The target is the FKBP-type PPIase domain of the outer membrane protein MIP from Legionella pneumophila.

Target sequence: SDTVTVEYTGRLIDGTVFDSTEKTGKPATFQVSQVIPGWTEALQLMPAGSTWEIYVPSGLAYGPRSVGGPIGPNETLIFKIHLISVKKSS

Starting antibody Fv, numbered sequentially along each chain: VH: EVQLVQSGAEVKKPGESLKISCKGSGYFGPIDLIGWVRQMPGKGLEWMGIIGIEFNYIRYSPSFQGQVTISADKSITTAYLQWSSLKASDTAMYYCARKVVSLMAILVDLWGQGTLVTVSS VL: DIVMTQTPLSSPVTLGQPASISCRSSQSLLDPGFGNFLSWLQQRPGQPPRLLIYEASIRFSGVPDRFSGSGAGTDFTLKISRVEAEDVGVYYCMQDLDDLPTFGGGTKVEIK

Co-folded model of the target and the binder:
């Protein structure tokens, strides 16, 4: 699948940040098919260079099970994603 | 490279207290977890409990609830396993392990070298 | 707790021959977003465990391709296509569906 380079911040509804590229100071790279489904859907629609804020319902994220820590069952996640670049698969 | 480095082997008597450590080096995600695993001599692996370093999250296996205390110091990325009063049956190898929670995968990918605890009178 | 049952307890194997280890869970390990939360671990003599396979079939970085995992739901298999001397050890399946994992009883692989 395509590979994207992004900057992002993930937070809970209450504002708690659970993940962010700001912490590492570097953009992250993902294969579009290998992330949570809500991201896969968004990345397929996002133009390169754009910044979207997306609300990912639990069915498109981690679902009804607790994965531990701050992400509880049935948690809706909020991501602010800046899509830097897309590398197409051949 | 990310590593988990555990404190050294311990030889103790029944009734003594003990606190062993598991220090992470390298990058840990803000919701990654550290777990403690017991392996009694010649036996399999038993998950004792799991703790979030950055968030207040602790879960114990029912068999270990009330038997040990798991804690963490996020300023030094260190998890601890503690007994208030050791028993001979606590003699075992104790491992720590990291559970990664990420956009791509959830997996237990990294293990410490182990801490041997021997409790004998 | 999710109960994990491994068979066989011991698998003596001639060097260069295949080995197959089975693991059954008391409930489905399938997560719609991440597939099957089943991992396989290897513990060589005197060493800590190491991850071989996650999500039932994905080889972890650095794991040789002679190791493969298969299965879904409640039934899973680890295969070693050609056992080498370095493969001696105990293999564990582990469910990671819950925030607190559980292990199978282990399978000892040894050269006969």
């Amino acid at each position: 699948s395509d590979t994207v380079t992004v900057e992002y911040t993930g937070r809970l509804i209450d504002g708690t940040v659970f993940d962010s590229t700001e912490k590492t100071g570097k953009p992250a790279t993902f294969q579009v098919s290998q992330v949570i489904p809500g991201w896969t859907e968004a990345l397929q629609l996002m133009p390169a260079g754009s910044t979207w804020e997306i609300y990912v319902p639990s069915g498109l994220a981690y679902g009804p099970r607790s994965v531990g820590g701050p992400i509880g069952p049935n948690e809706t996640l909020i991501f602010k994603i800046h899509l830097i670049s897309v590398k197409k698969s051949s | 490279e990310v590593q988990l480095v555990q404190s050294g082997a311990e030889v103790k008597k029944p009734g003594e207290s003990l606190k062993i450590s598991c220090k992470g080096s390298g990058y840990f995600g803000p919701i990654d977890l550290i777990g403690w695993v017991r392996q009694m001599p010649g036996k399999g692996l038993e998950w004792m409990g799991i703790i979030g370093i950055e968030f207040n999250y602790i879960r114990y296996s029912p068999s270990f609830q009330g038997q040990v205390t798991i804690s963490a110091d996020k300023s030094i990325t260190t998890a601890y396993l503690q007994w208030s009063s050791l028993k001979a049956s606590d003699t075992a190898m104790y491992y720590c392990a990291r559970k990664v929670v990420s956009l791509m995968a959830i997996l237990v990918d990294l293990w410490g070298q182990g801490t041997l605890v021997t409790v004998s009178s | 707790d999710i109960v994990m049952t491994q068979t066989p307890l011991s698998s003596p194997v001639t060097l260069g021959q295949p080995a197959s280890i089975s693991c059954r869970s008391s409930q489905s390990l399938l997560d719609p977003g991440f597939g099957n939360f089943l991992s396989w671990l290897q513990q060589r003599p005197g060493q800590p465990p190491r991850l071989l396979i996650y999500e039932a079939s994905i080889r972890f970085s650095g794991v040789p391709d002679r190791f493969s995992g298969s299965g879904a739901g409640t039934d899973f298999t680890l295969k070693i296509s050609r056992v080498e001397a370095e493969d001696v050890g105990v293999y564990y399946c582990m469910q990671d569906l819950d925030d607190l994992p559980t292990f199978g009883g282990g399978t000892k692989v040894e050269i006969k």

All structures and binding outcomes here were predicted by computation, and none was measured.

## Trial 1: L:L30E and L:D31Y

The starting Fv was the first template, meaning the best design so far (H: and L: mark its heavy and light chains, and target residues have no prefix). L:L30E and L:D31Y altered CDR-L1, where the leucine had no consistent target contact and the aspartate grazed Y62 and R65. The modelled interface deteriorated, and both changes were dropped. L:Y31 lay against Y62, G63 and P64 and hydrogen-bonded to the backbone of the first two, while L:E30 found no partner. These contacts do not explain the decline.

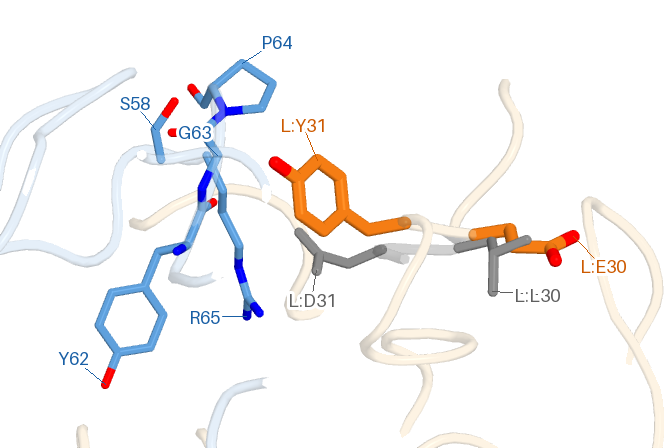
L:D31Y and L:L30E near Y62, G63, P64 and R65, with old side chains gray, new ones orange and target residues blue. These views use one predicted model apiece and draw its polar contacts as dashes; the description keeps to bonds found in a majority of the models.

## Trial 2: L:D99F

L:D99F replaced a CDR-L3 aspartate that brushed S66, V67 and G68. It was predicted to be damaging and was not kept. The phenylalanine rested on V67 and G68, but a rigid aromatic ring may fit poorly beside this glycine-rich loop.

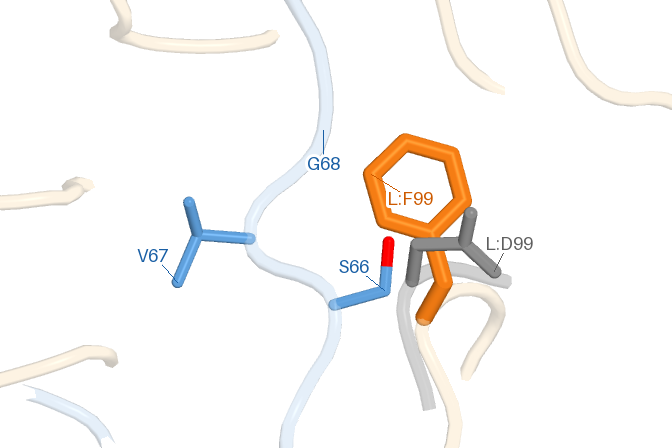
L:D99F beside S66, V67 and G68.

## Trial 3: H:M104Y and L:L97G

H:M104Y replaced a CDR-H3 methionine touching F30, and L:L97G removed a CDR-L3 side chain lying against R65. The pair was predicted to be tolerated without benefit, so the template stayed. The tyrosine met Q34 instead, and the glycine only skimmed R65, S66 and V67. New CDR-L1 contacts with G59, G63 and R65 may have offset the lost packing.

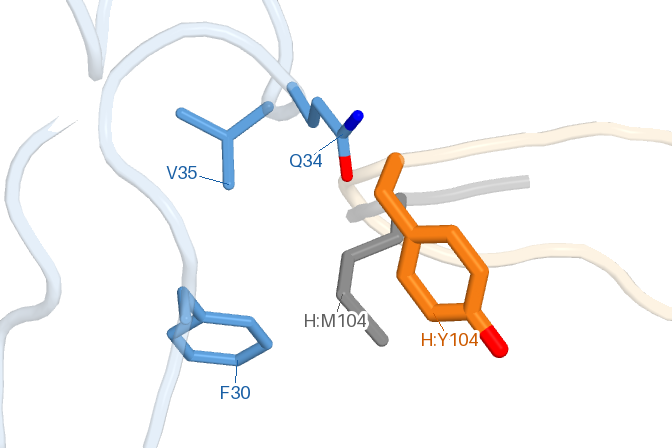
H:M104Y with F30, Q34 and V35.

## Trial 4: H:I31M and L:I58K

H:I31M exchanged a CDR-H1 isoleucine that contacted F18, P70 and I71, while L:I58K altered a CDR-L2 residue with no regular partner. The modelled interface improved greatly, and this became the template. H:M31 kept F18 and I71 but left P70, and L:K58 still had no lasting contact. Elsewhere, L:L97 gained a backbone hydrogen bond to R65 and H:L103 lost V35. An unbranched, flexible side chain may settle better against F18 and I71, but neither change was tested alone.

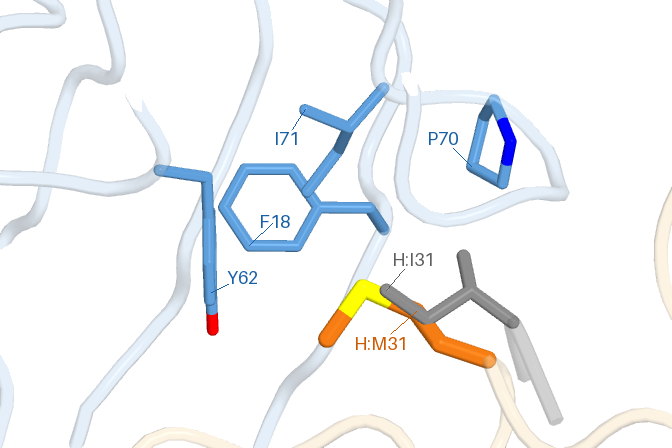
H:I31M among F18, P70 and I71.

## Trial 5: H:P30M

Next door in CDR-H1, H:P30M replaced a proline sitting on F18 and D19. The change was predicted to boost binding and was carried forward. Methionine retained both contacts and added V17 and K23. Its length probably let it cover more of this surface, though removing proline may also have relaxed the loop.

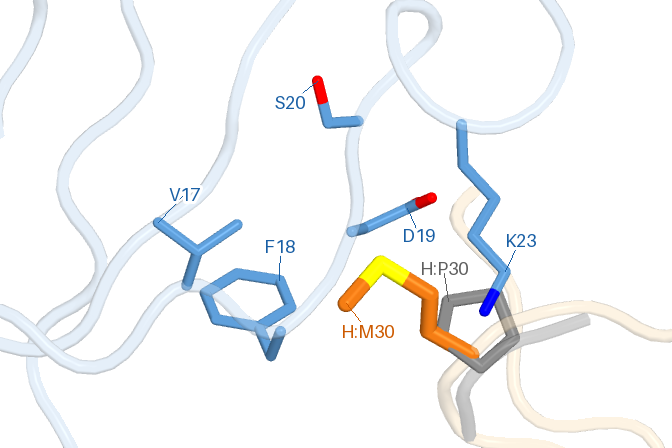
H:P30M alongside V17, F18, D19 and K23.

## Trial 6: H:G29S and H:Y57W

H:G29S added a side chain at a CDR-H1 position without stable contacts, and H:Y57W enlarged the CDR-H2 ring lying on G68 and G69. Predicted binding hardly moved, and neither was adopted. The serine brushed D19 and K23, while tryptophan covered the same two glycines. Either flat ring seemed able to lie on their exposed backbone.

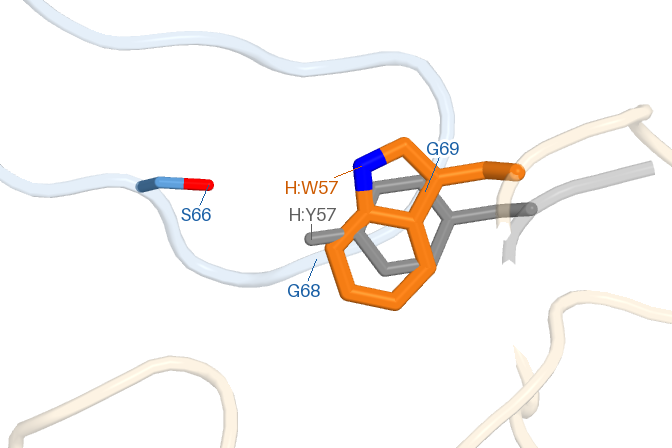
H:Y57W near S66, G68 and G69.

## Trial 7: H:M104G

H:M104G removed the CDR-H3 side chain resting on F30. This was predicted to diminish binding, so methionine stayed. Glycine only grazed Q34 and V35, and several distant contacts rearranged, including loss of the salt bridge between H:E54 and K23. Reduced hydrophobic packing or a looser CDR-H3 could account for the cost.

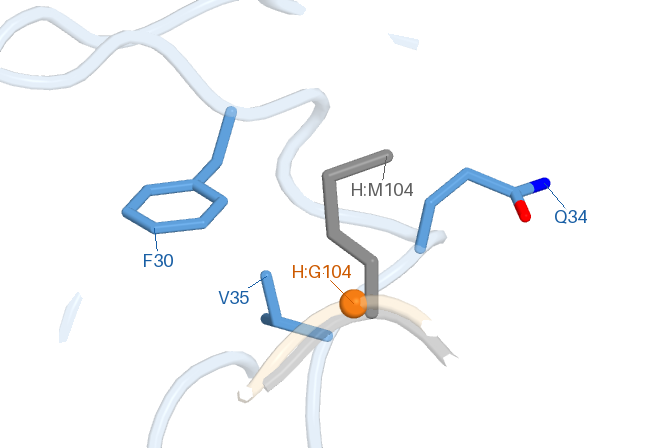
H:M104G with F30, Q34 and V35.

## Trial 8: H:M30V and L:F37W

H:M30V shortened the residue spanning V17, F18, D19 and K23, and L:F37W enlarged a CDR-L1 ring that touched R65 in this template. The modelled interface deteriorated, and the pair was discarded. Valine reached only F18 and K23, whereas tryptophan maintained the R65 contact. The shorter reach is a plausible cause, consistent with trial 5, although the tryptophan may have contributed.

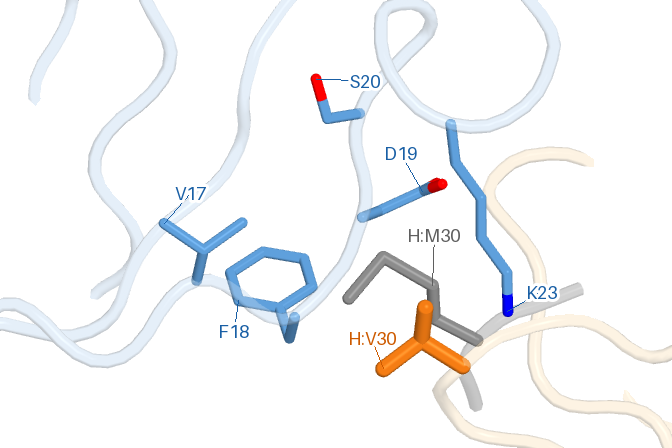
H:M30V beside V17, F18, D19 and K23.

## Trial 9: H:M104G and L:F37L

H:M104G again removed the methionine on F30, now with L:F37L replacing the ring against R65. Together they were predicted to be tolerated, leaving the template as it was. The glycine made only glancing contact with F30, Q34 and V35, and the leucine had no steady partner. The cost of H:M104G thus appeared to depend on its background, for reasons the contacts do not reveal.

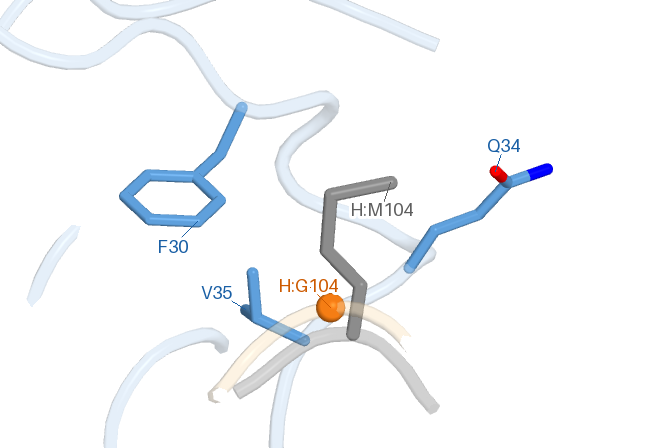
H:M104G near F30, Q34 and V35.

## Trial 10: H:Y27T and H:Y57T

H:Y27T removed a CDR-H1 ring touching T24, and H:Y57T removed the one over G68 and G69. The modelled interface held about level, and the template was retained. H:T27 lost contact, but H:T57 touched G69 and hydrogen-bonded to its backbone. That bond, or a new salt bridge from L:D96 to R65, may have compensated for the missing rings.

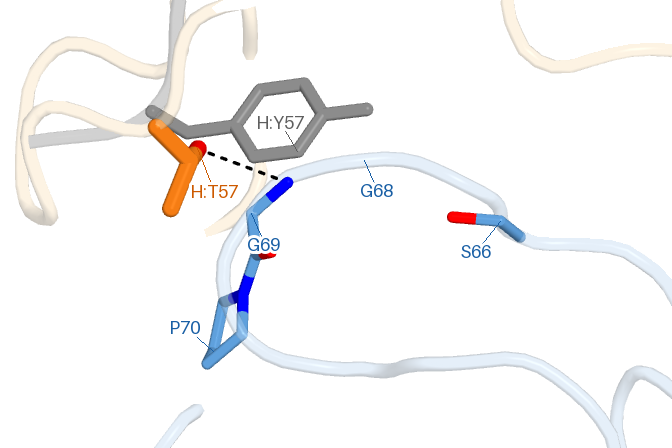
H:Y57T with G68, G69 and P70.

## Trial 11: H:M30R

H:M30R put a positive charge where methionine lay across V17, F18, D19 and K23. It was predicted to be damaging and was set aside. Arginine kept only K23, bringing like charges together, and the H:E54 salt bridge to that lysine disappeared. Repulsion and lost packing probably both mattered, suggesting that length alone is not enough here.

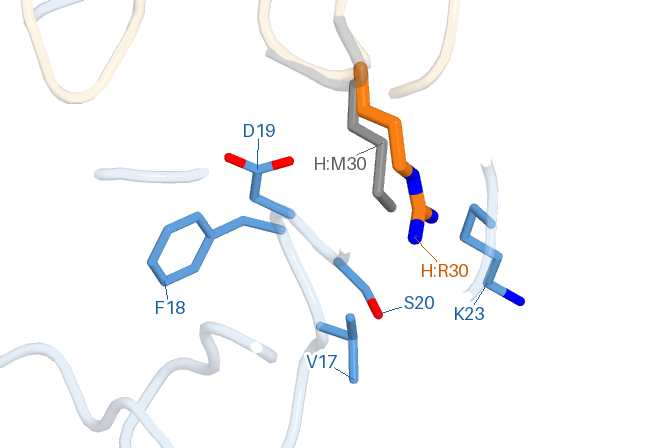
H:M30R next to V17, F18, D19 and K23.

## Trial 12: H:L33K and L:D99S

H:L33K replaced a CDR-H1 leucine skimming V67, G68 and G69, and L:D99S replaced the aspartate lightly touching S66, V67 and G68. With predicted binding essentially unchanged, neither went forward. Lysine met G68 and hydrogen-bonded to the G69 backbone. Serine touched S66 and V67 and bonded to S66 through both backbone and side chain. Such bonds may gain little because they replace bonds to water, and L:F34 also lost Y62.

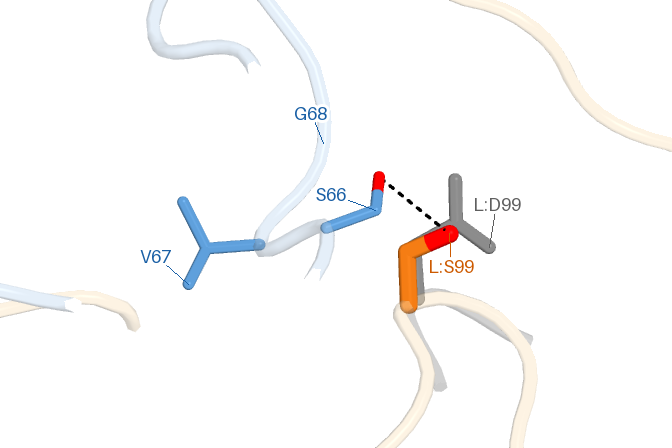
L:D99S beside S66, V67 and G68.

## Trial 13: H:Y57W and L:G33N

H:Y57W again replaced the tyrosine on G68 and G69, this time with L:G33N at a CDR-L1 glycine that just reached P37. The combination was predicted to be advantageous and became the template. Tryptophan covered the same glycines, while asparagine pressed against P37 and hydrogen-bonded to the backbone of G59 and A61. Since H:Y57W brought no evident gain in trial 6, the amide anchoring itself to this loop is the likelier explanation, though it was never tested alone.

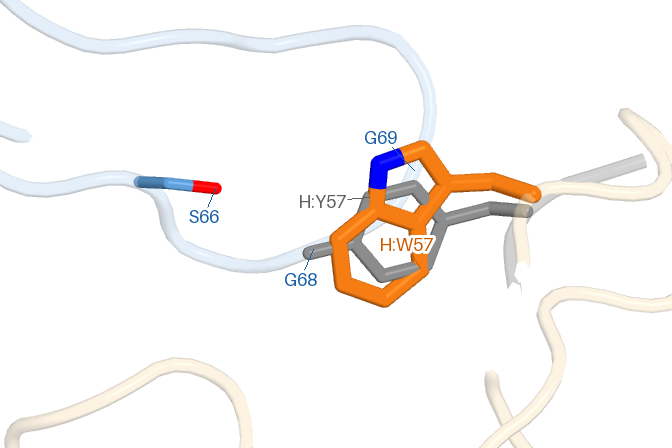
H:Y57W alongside S66, G68 and G69.

## Trial 14: L:D99L

L:D99L replaced an aspartate that now touched S66 and V67 and hydrogen-bonded to S66. The change was predicted to be tolerated but was not adopted. Leucine contacted only V67. The hydrogen bond was apparently dispensable, or nonpolar contact made up for it.

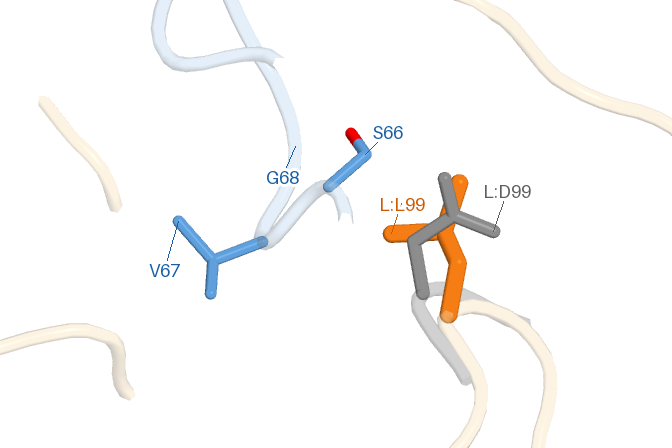
L:D99L with S66, V67 and G68.

## Trial 15: H:W57H and L:D99F

H:W57H shrank the ring on G68 and G69, and L:D99F replaced the aspartate engaging S66 and V67. The pair was predicted to diminish binding, and the template stood. Histidine touched G69 and P70 and bonded to the G69 backbone, while phenylalanine met only G68. Trial 2 casts suspicion on the phenylalanine, without clearing the histidine.

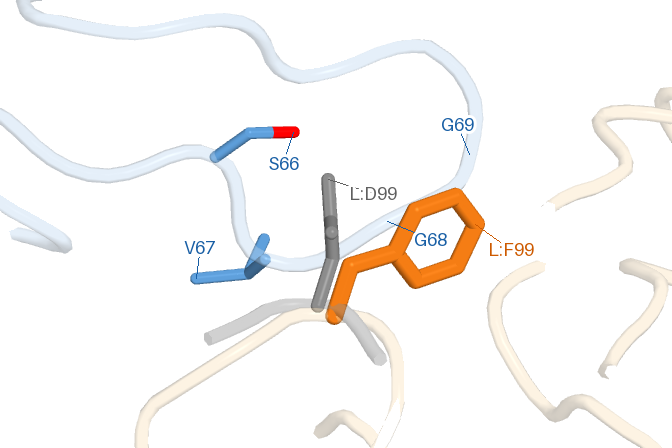
L:D99F near S66, V67, G68 and G69.

## Trial 16: H:K99R and H:M104G

Within CDR-H3, H:K99R replaced a lysine grazing V67, and H:M104G removed the methionine on F30. The modelled interface deteriorated, so both were dropped. Arginine hydrogen-bonded to the V67 backbone but sat close to the positive R65, and glycine merely brushed Q34 and V35. Repulsion, lost packing or both could be responsible.

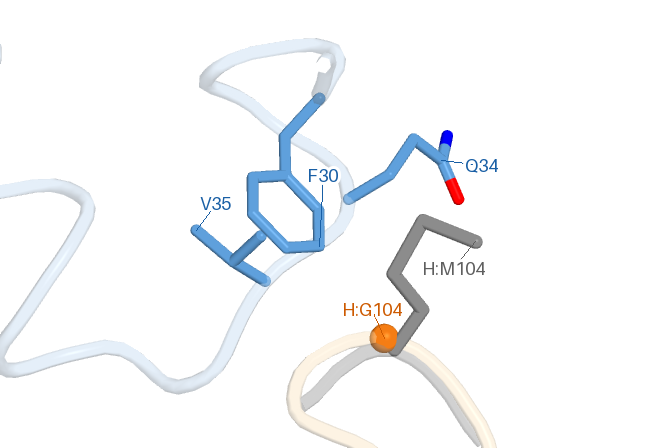
H:M104G beside F30, Q34 and V35.

## Trial 17: H:S102T

H:S102T added a methyl group to a CDR-H3 serine whose backbone hydrogen-bonded to Y62. The predicted effect was neutral, and serine stayed. Threonine made the same bond, presumably because a main-chain interaction is little affected by so modest a side-chain change.

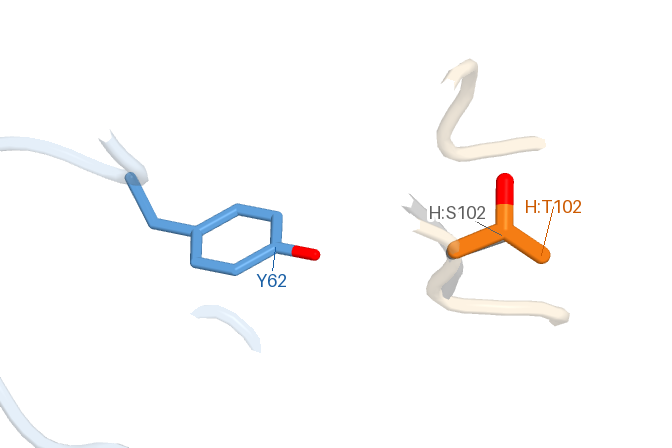
H:S102T next to Y62.

## The resulting design

The best design was the template from trial 13, carrying H:P30M, H:I31M, H:Y57W, L:G33N and L:I58K. Its interface was confidently modelled, and its predicted binding was far better than that of the starting Fv.

Final sequence: VH: EVQLVQSGAEVKKPGESLKISCKGSGYFGMMDLIGWVRQMPGKGLEWMGIIGIEFNWIRYSPSFQGQVTISADKSITTAYLQWSSLKASDTAMYYCARKVVSLMAILVDLWGQGTLVTVSS VL: DIVMTQTPLSSPVTLGQPASISCRSSQSLLDPNFGNFLSWLQQRPGQPPRLLIYEASKRFSGVPDRFSGSGAGTDFTLKISRVEAEDVGVYYCMQDLDDLPTFGGGTKVEIK

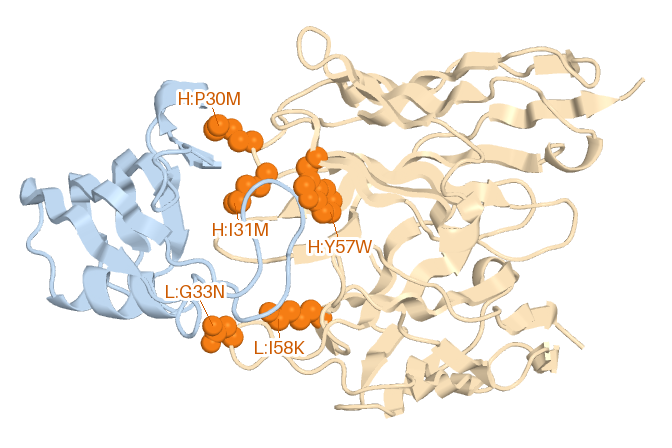
The whole final complex, with the target pale blue, the binder pale orange and side chains that differ from the start as orange spheres.

## What this target wants

The predictions favor a largely hydrophobic interface secured by backbone hydrogen bonds. H:L103 sat among Y8, F30, I36, W39 and F79 and bonded to the I36 backbone, while H:V101, H:I106 and L:F34 together covered I36, Y62 and V67. These positions were never varied, so their importance is inferred from structure alone. Serine or threonine served at H:102, and keeping a substantial side chain at H:104 looked safer than glycine.

Around F18, the models favor a long, flexible, uncharged side chain at H:30, with methionine the best tried. H:M31 came with the largest predicted gain, though only together with L:K58. An asparagine at L:33 reaching the G59 and A61 backbone was favored alongside H:W57, at a position that otherwise appeared permissive.

The predictions argue against arginine at H:30 near K23, phenylalanine at L:99 and, less certainly, arginine at H:99 near R65. Extra polar contacts were no guarantee of improvement, and the H:E54 salt bridge to K23 was lost in several variants without a predicted penalty.